The starting design is a 113-residue nanobody (VHH) directed at the lasso peptide biosynthesis B2 protein from Sphingomicrobium, or possibly one domain of it. It does not settle into any well-defined position on this target. All structures and outcomes here are computational predictions, and real binding may differ.

Target sequence: MSKRPGPLLLAETFGDLVAASLALRLRSFEAIVSGRDAPANLPQVAPHDAVMLERALKAWNRRLPWRTLCFEQGLAAERWLRRRGLASRLHYGAAGRGEGPVAHVWVTSGTVPVVGCEQAGEFVELAQFPHAEAPQSREN

Starting design: QVQLQESGGGLVQPGGSLRLSCAASGTNIEYSRIGWYRQAPGKERELVASIRYDDDTKYAESVEGRFTISRDNVKNTLYLQMNSLKPEDTAMYYCRDFFHGSWGQGTQVTVSS

Predicted starting complex, target first:
């Protein structure tokens, strides 16, 4: 029923996932994201394109011989958005109070959720990249 | 601030129908996944149905074919049409915005002869 990602999008997201996986093998997640710089006033991704991007990234997660986790998915989405001059913000949070923290990464483009956002409400946001103050209200 | 207000619950006979509403503010339900959960006494809260921008809908197996989720993006309101209700559908029904993790206060649905 829903449209499938096209071949170009699949090819681009494959490259983005490979680059994200390689970066994480060579550097810590914190080192990768702490140097983020983004021009102000970039347009947000169209909601349809965000859905297709998410589908493409998740399709690769099921097919690649290595696991692509939320960190790789988030970095890949960010790379795709930045390459197109679109707004991107990577969010990092934790959950699992009383069992120890579980980390999660999700990406938005302005007000449009891109990847990882369906789980975001289960996590306390600790940081955003490019850098911003952590939202205090999510800790309650 | 995200606020979700459910309405439309009540007492109905088996085989009857109800339509639940969830008026949302502080979130744009068009861009988020939003849905309905229910909790029967002594049971855990369970997903009933959810919907996203591209009309990607998900239904619990126990309600598929009987319940229909829909939304009105102008009114920022989520709906659940419940047909062919069974006593097993008796529960408190909650609206949830998955992106913000917000819940409504719930509306009671009771199916009894």
């Amino acid at each position: 029923m829903s449209k499938r990602p096209g071949p170009l999008l699949l090819a681009e997201t494959f490259g983005d996932l490979v680059a994200a996986s390689l970066a994480l093998r060579l550097r810590s997640f914190e080192a990768i994201v702490s140097g983020r710089d983004a021009p102000a006033n970039l347009p947000q991704v169209a909601p349809h394109d965000a859905v297709m991007l998410e589908r493409a990234l998740k399709a690769w997660n099921r097919r690649l011989p290595w696991r692509t986790l939320c960190f790789e998915q988030g970095l890949a989405a960010e790379r795709w958005l930045r390459r197109r001059g679109l707004a991107s913000r990577l969010h990092y949070g934790a959950a699992g109070r009383g069992e120890g923290p579980v980390a999660h990464v999700w990406v938005t483009s302005g007000t449009v959720p891109v990847v990882g956002c369906e789980q975001a409400g289960e996590f306390v946001e600790l940081a955003q990249f490019p850098h911003a103050e952590a939202p205090q209200s999510r800790e309650n | 601030q995200v606020q979700l207000q459910e309405s439309g619950g009540g007492l109905v006979q088996p085989g009857g129908s109800l339509r639940l509403s969830c008026a949302a503010s502080g979130t744009n339900i068009e861009y988020s996944r939003i849905g309905w959960y229910r909790q029967a006494p002594g049971k855990e809260r369970e997903l009933v149905a959810s919907i996203r921008y591209d009309d990607d809908t998900k239904y619990a197996e126990s309600v598929e074919g009987r319940f229909t989720i829909s939304r009105d993006n102008v009114k920022n309101t989520l709906y659940l049409q419940m047909n062919s209700l069974k006593p097993e559908d008796t529960a408190m029904y909650y609206c949830r915005d998955f992106f913000h993790g917000s819940w409504g206060q719930g509306t009671q649905v009771t199916v009894s002869s």

Residues are numbered sequentially along each chain, not by an antibody scheme. All mutations are in the nanobody, and each mutant is built on and compared with the baseline, the best design up to that point.

## Y31L+S32H

Y31 and S32 are neighbours in CDR1, and neither has assignable contacts in the unsettled starting design. Replacing them gives a predicted gain, and this mutant becomes the baseline. The nanobody now has a defined pose, with L31 against target P47, T111 and P113 and H32 against target P113. Leucine and the histidine ring plausibly suit these nonpolar proline surfaces, although their contributions cannot be separated.

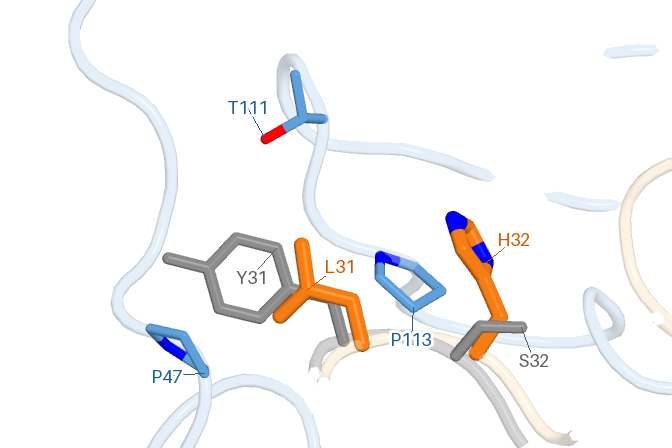
Y31L+S32H is shown near target P47, T111 and P113, with old side chains in gray, new ones in orange and target residues in blue. In every panel, a dashed line is a polar contact in that particular model; only those that persist from model to model count as bonds in the text.

## I34V+F98G

I34 in CDR1 has no consistent contact with the target. F98 in CDR3 rests against target E118 and forms a backbone-to-backbone hydrogen bond with target G121. The mutant underperforms in silico by a wide margin and has no reliable pose. Glycine removes the ring and makes the backbone more flexible, which may undermine that hydrogen bond, but the effect of V34 is not isolated.

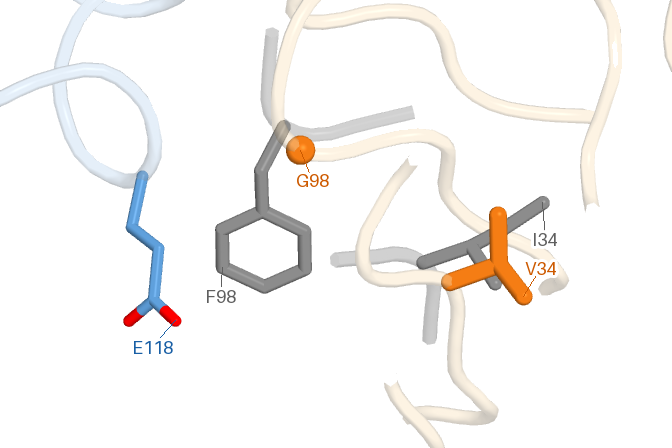
I34V+F98G is shown with target E118.

## R33F+D54M

R33 in CDR1 lies against target E118 and forms a salt bridge with it. D54 in CDR2 touches target V51 and pairs with target R55. The result is a predicted loss, with no dependable placement. Neither uncharged replacement can keep a salt bridge. Leaving the target's E118 without its arginine partner is one possible cause, though either mutation could be responsible.

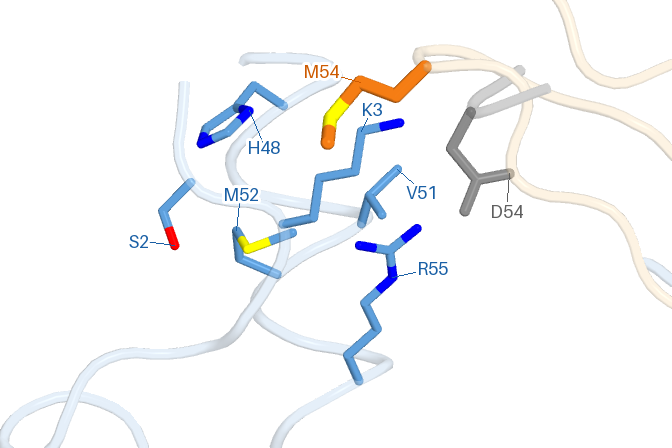
D54M is shown among target residues including H48, V51, M52 and R55.

## L31Y+K58E

This mutant restores tyrosine at position 31, where leucine contacts target P47, T111 and P113. It also reverses the charge of K58, a CDR2 residue with no lasting target contact. A large predicted loss follows, and the pose becomes uncertain. Tyrosine may fit the proline patch less well than leucine, and the added negative charge may be unfavorable near the target's glutamates.

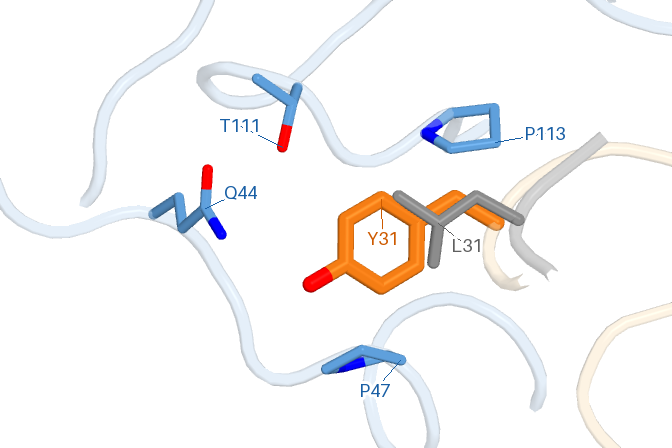
L31Y is shown with target Q44, P47, T111 and P113.

## F99Y+G101K

In CDR3, F99 sits against target T108, C117 and A120, and its backbone hydrogen-bonds to that of target G121. The nanobody's G101 only grazes G121. In silico, the mutant underperforms severely and finds no clear orientation. Tyrosine adds just a hydroxyl, whereas lysine puts a long, charged side chain where there was none. Crowding by K101 is therefore a reasonable but unconfirmed explanation.

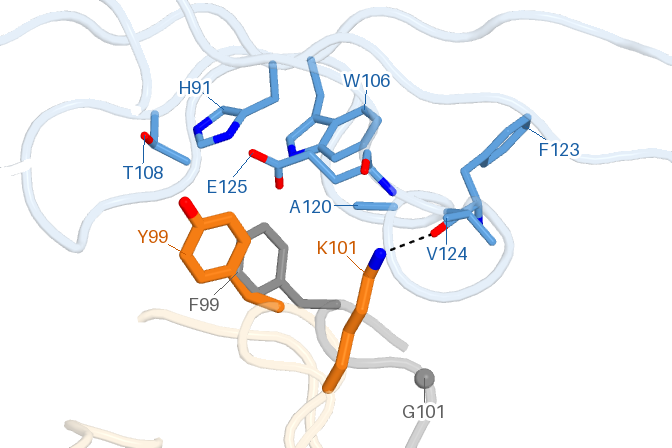
F99Y+G101K is shown among target residues including H91, W106, T108 and A120.

## L31S+F98Y

Serine replaces L31, which covers target P47, T111 and P113. Tyrosine replaces F98, which adjoins target E118 and bonds through its backbone to target G121. The predicted loss is large, and no pose is well supported. Small, polar serine probably cannot supply leucine's nonpolar contact. Whether position 98 tolerates an added hydroxyl remains unresolved.

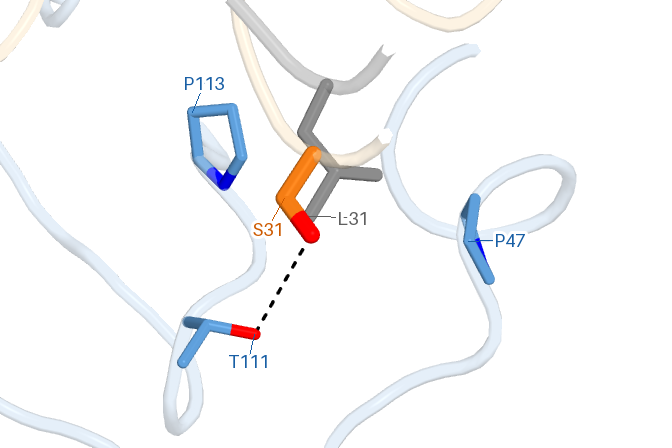
L31S is shown with target P47, T111 and P113.

## N28T+L31Y

N28 in CDR1 makes no regular contact with the target, while L31 meets target P47, T111 and P113. Changing both yields a predicted loss. The nanobody still docks, with T28 unengaged and Y31 reaching only target P47. The missing contacts with T111 and P113 suggest that a flat aromatic ring matches this patch less closely than branched leucine does.

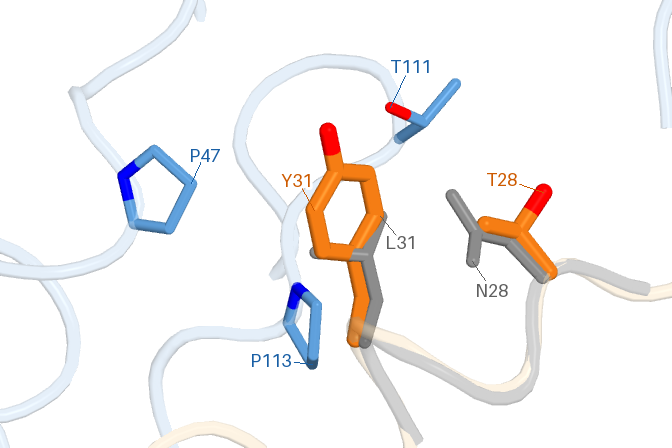
N28T+L31Y is shown with target P47, T111 and P113.

## F98I+S102I

Isoleucine is placed at two CDR3 positions: F98, which engages target E118 and G121, and S102, which has no stable target contact. The mutant falls far below the baseline in silico and lacks a credible pose. Isoleucine branches close to the backbone and may not reproduce the ring's contact or the loop's shape. Every mutant replacing F98 loses ground, though each carries a second mutation.

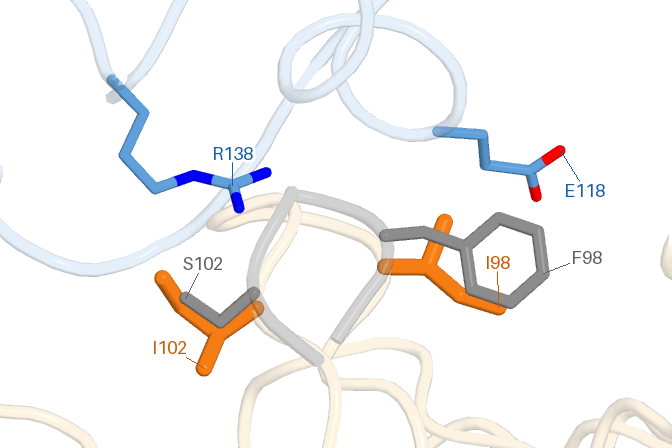
F98I+S102I is shown with target E118 and R138.

## I34V+F99Y

Two previously tested mutations are combined here. I34 is not in steady contact with the target, and F99 touches target T108, C117 and A120 while bonding to the backbone of target G121. The pair produces a large predicted gain and becomes the baseline.

Y99 keeps the phenylalanine's contacts and adds target W106 and R138, while V34 remains off the interface. The longer, polar-tipped side chain may fill this site more completely, though V34 could also help by adjusting the nanobody's internal packing. In hindsight, F98G and G101K are the likelier causes of the earlier losses involving these mutations.

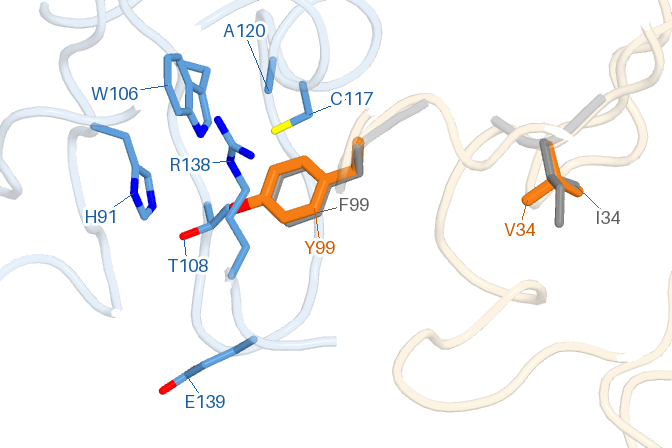
I34V+F99Y is shown among target residues including W106, T108, C117, A120 and R138.

## L31W+Y99N

In this baseline, L31 contacts target P47 and T111. Y99 spans target W106, T108, C117, A120 and R138 and holds the backbone bond to target G121. The mutant suffers a large predicted loss, and its placement is unresolved. Asparagine is probably too short and polar to cover the tyrosine's site, and bulky tryptophan may add to the problem at position 31.

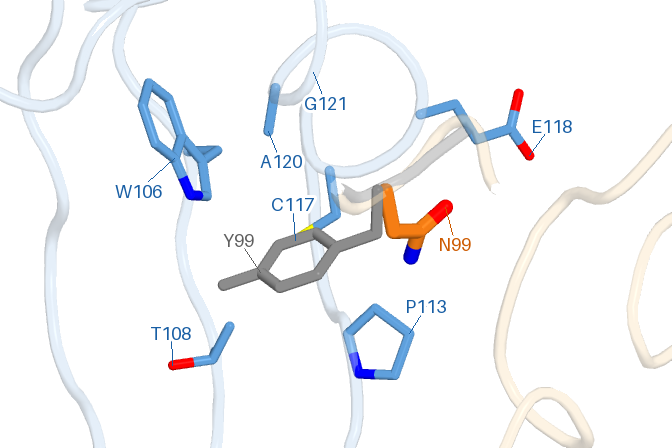
Y99N is shown among target residues including W106, T108, C117, A120 and G121.

## R52S+R96N

R52 in CDR2 forms salt bridges with target E54 and E118, despite lying near the like-charged target R55. R96 in CDR3 only brushes target G121 and E122. Without these arginines, the design underperforms heavily in silico and has no settled pose. The mutations remove positive charge facing an acidic surface. R52S seems the likelier cause, given the salt bridges it gives up, but it is not tested alone.

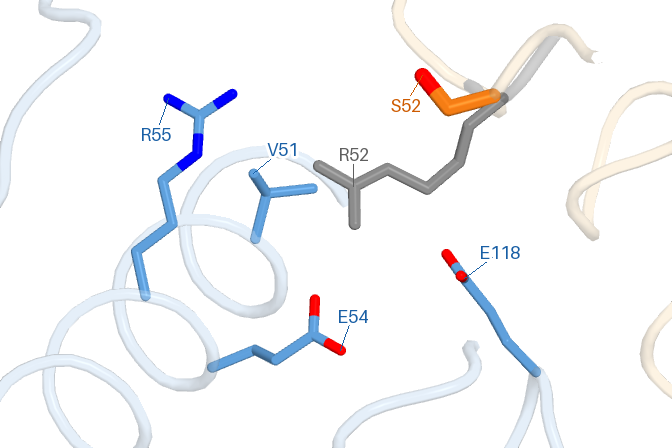
R52S is overlaid on the baseline's pose, with target V51, E54, R55 and E118.

## T27H+L31W

Both mutations are in CDR1, where T27 lightly touches target N140 and L31 lies against target P47 and T111. The outcome is a large predicted loss, although a pose survives. H27 skims target E139, and W31 contacts P47 but not T111. The nanobody's H32 also loses target P113, which its Y53 now touches. This rearrangement suggests that tryptophan is too bulky to sit as leucine does, though H27 may contribute.

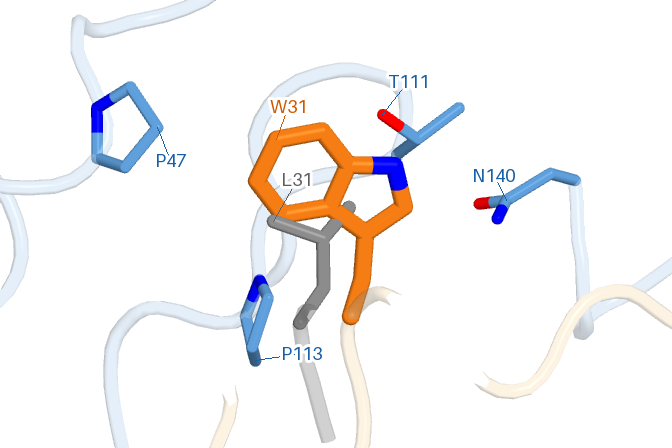
L31W is shown with target P47, T111, P113 and N140.

## D54G+T57I

In CDR2, D54 contacts target V51 and forms a salt bridge with target R55, whereas T57 has no persistent target contact. The mutant outperforms the baseline in silico and replaces it.

Neither G54 nor I57 steadily touches the target, so their contacts do not explain the gain. Elsewhere, the nanobody's R52 is no longer close to target R55, and its Y99 gains a hydrogen bond involving the backbone with target R138. Glycine may let the loop relax and ease repulsion between R52 and R55. The D54 salt bridge is evidently dispensable here, which points toward R33F, or the methionine itself, in the earlier R33F+D54M loss.

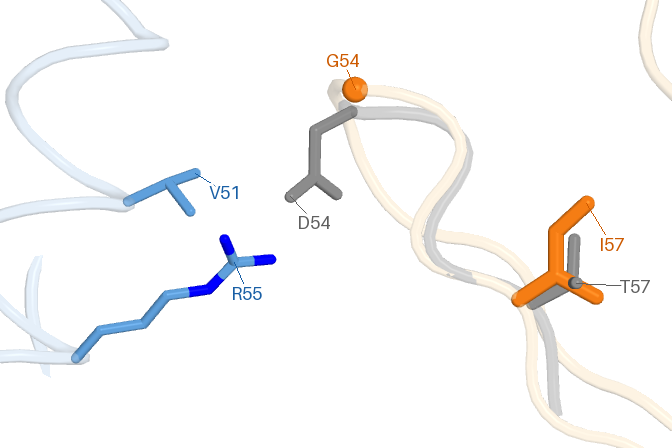
D54G+T57I is shown with target V51 and R55.

## L31E+D55Q

Glutamate replaces L31 beside target P47 and T111, and glutamine replaces D55, a CDR2 residue without sustained target contact. A large predicted loss results, with no trustworthy pose. A carboxylate is costly to remove from water and finds no complementary charge on proline or threonine, so E31 is the more obvious suspect. An indirect effect of Q55 cannot be excluded.

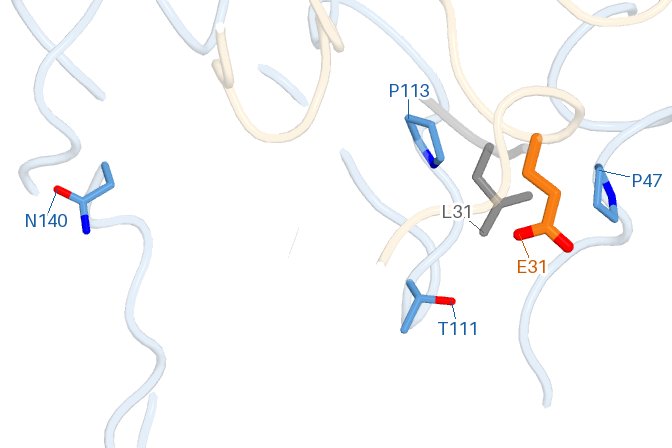
L31E is shown with target P47, T111, P113 and N140.

## D56N+G101L

D56 in CDR2 forms a salt bridge with target R55, and G101 in CDR3 makes glancing contact with target G121. This mutant underperforms markedly in silico, and its orientation is undefined. Asparagine retains aspartate's size but not the charge needed for the bridge. Leucine, like lysine before it, may also crowd position 101. Either could account for the loss.

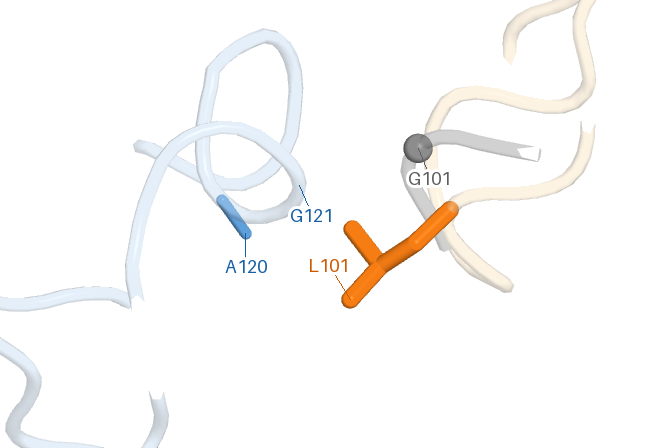
G101L is shown with target A120 and G121.

## G54I+Y99I

G54 has no steady contact with the target. Y99 touches target W106, T108, C117, A120 and R138 and hydrogen-bonds with G121 and R138. Isoleucine at both positions brings a large predicted loss.

I54 reaches target H48, but I99 retains only target C117 and loses its hydrogen bonds. The nanobody's R52 is again near target R55, its L31 loses target T111, and its H100 loses target R138. A short aliphatic side chain appears unable to replace the ring at position 99, and I54 may undo the relaxed arrangement of CDR2.

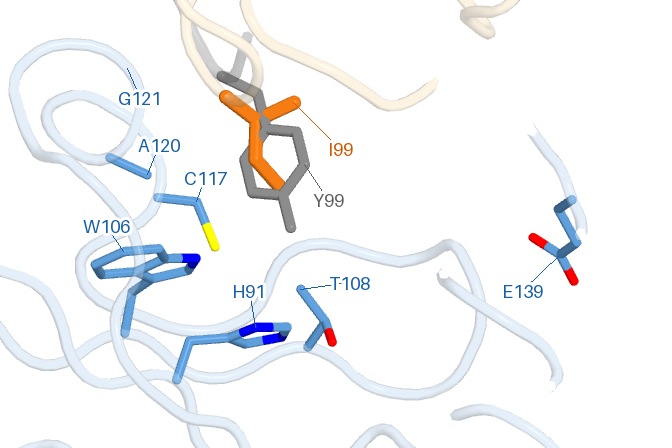
Y99I is shown among target residues including W106, T108, C117, A120 and G121.

## Final design and interface preferences

The best design overall carries Y31L+S32H+I34V+D54G+T57I+F99Y. It far outperforms the starting design in silico, and its interface is predicted with confidence.

Final design: QVQLQESGGGLVQPGGSLRLSCAASGTNIELHRVGWYRQAPGKERELVASIRYGDDIKYAESVEGRFTISRDNVKNTLYLQMNSLKPEDTAMYYCRDFYHGSWGQGTQVTVSS

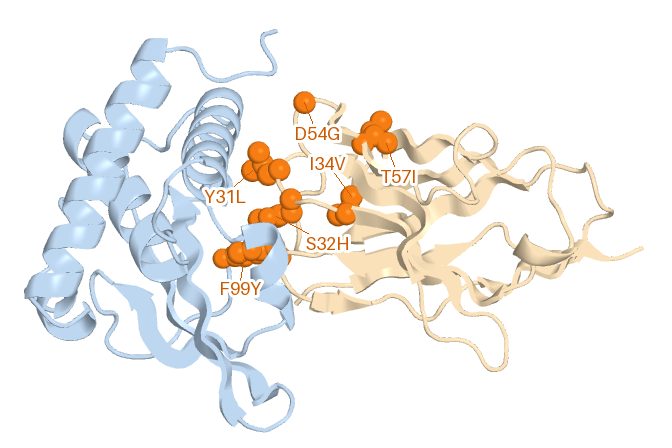
The final complex is shown with the target in pale blue, the nanobody in pale orange and side chains that differ from the start as orange spheres.

Because the mutations come in pairs, preferences at single positions remain inferences. The predictions favor aromatic residues in CDR3. F98 lies against target E118, and Y99 bridges target strand residues W106 and T108, helical C117 and A120, and loop residue R138. Both hydrogen-bond to the backbone of target G121, and the nanobody's H100 adds contact with R138.

At the target's proline-rich patch, the predictions favor a medium-sized aliphatic side chain at position 31, with leucine against P47 and T111. The nanobody's H32 covers target P113, and its Y53 meets target P47 and H48. The target's charged helical residues appear to need opposite charges: nanobody R33 for E118, R52 for E54 and E118, and D56 for R55.

The predictions disfavor designs with aromatic, small polar or acidic residues at position 31, replacements for F98, or nonaromatic residues at position 99. They also disfavor those that put bulky side chains at the glycine positions 54 and 101, or that remove the charges of R33, R52 or D56.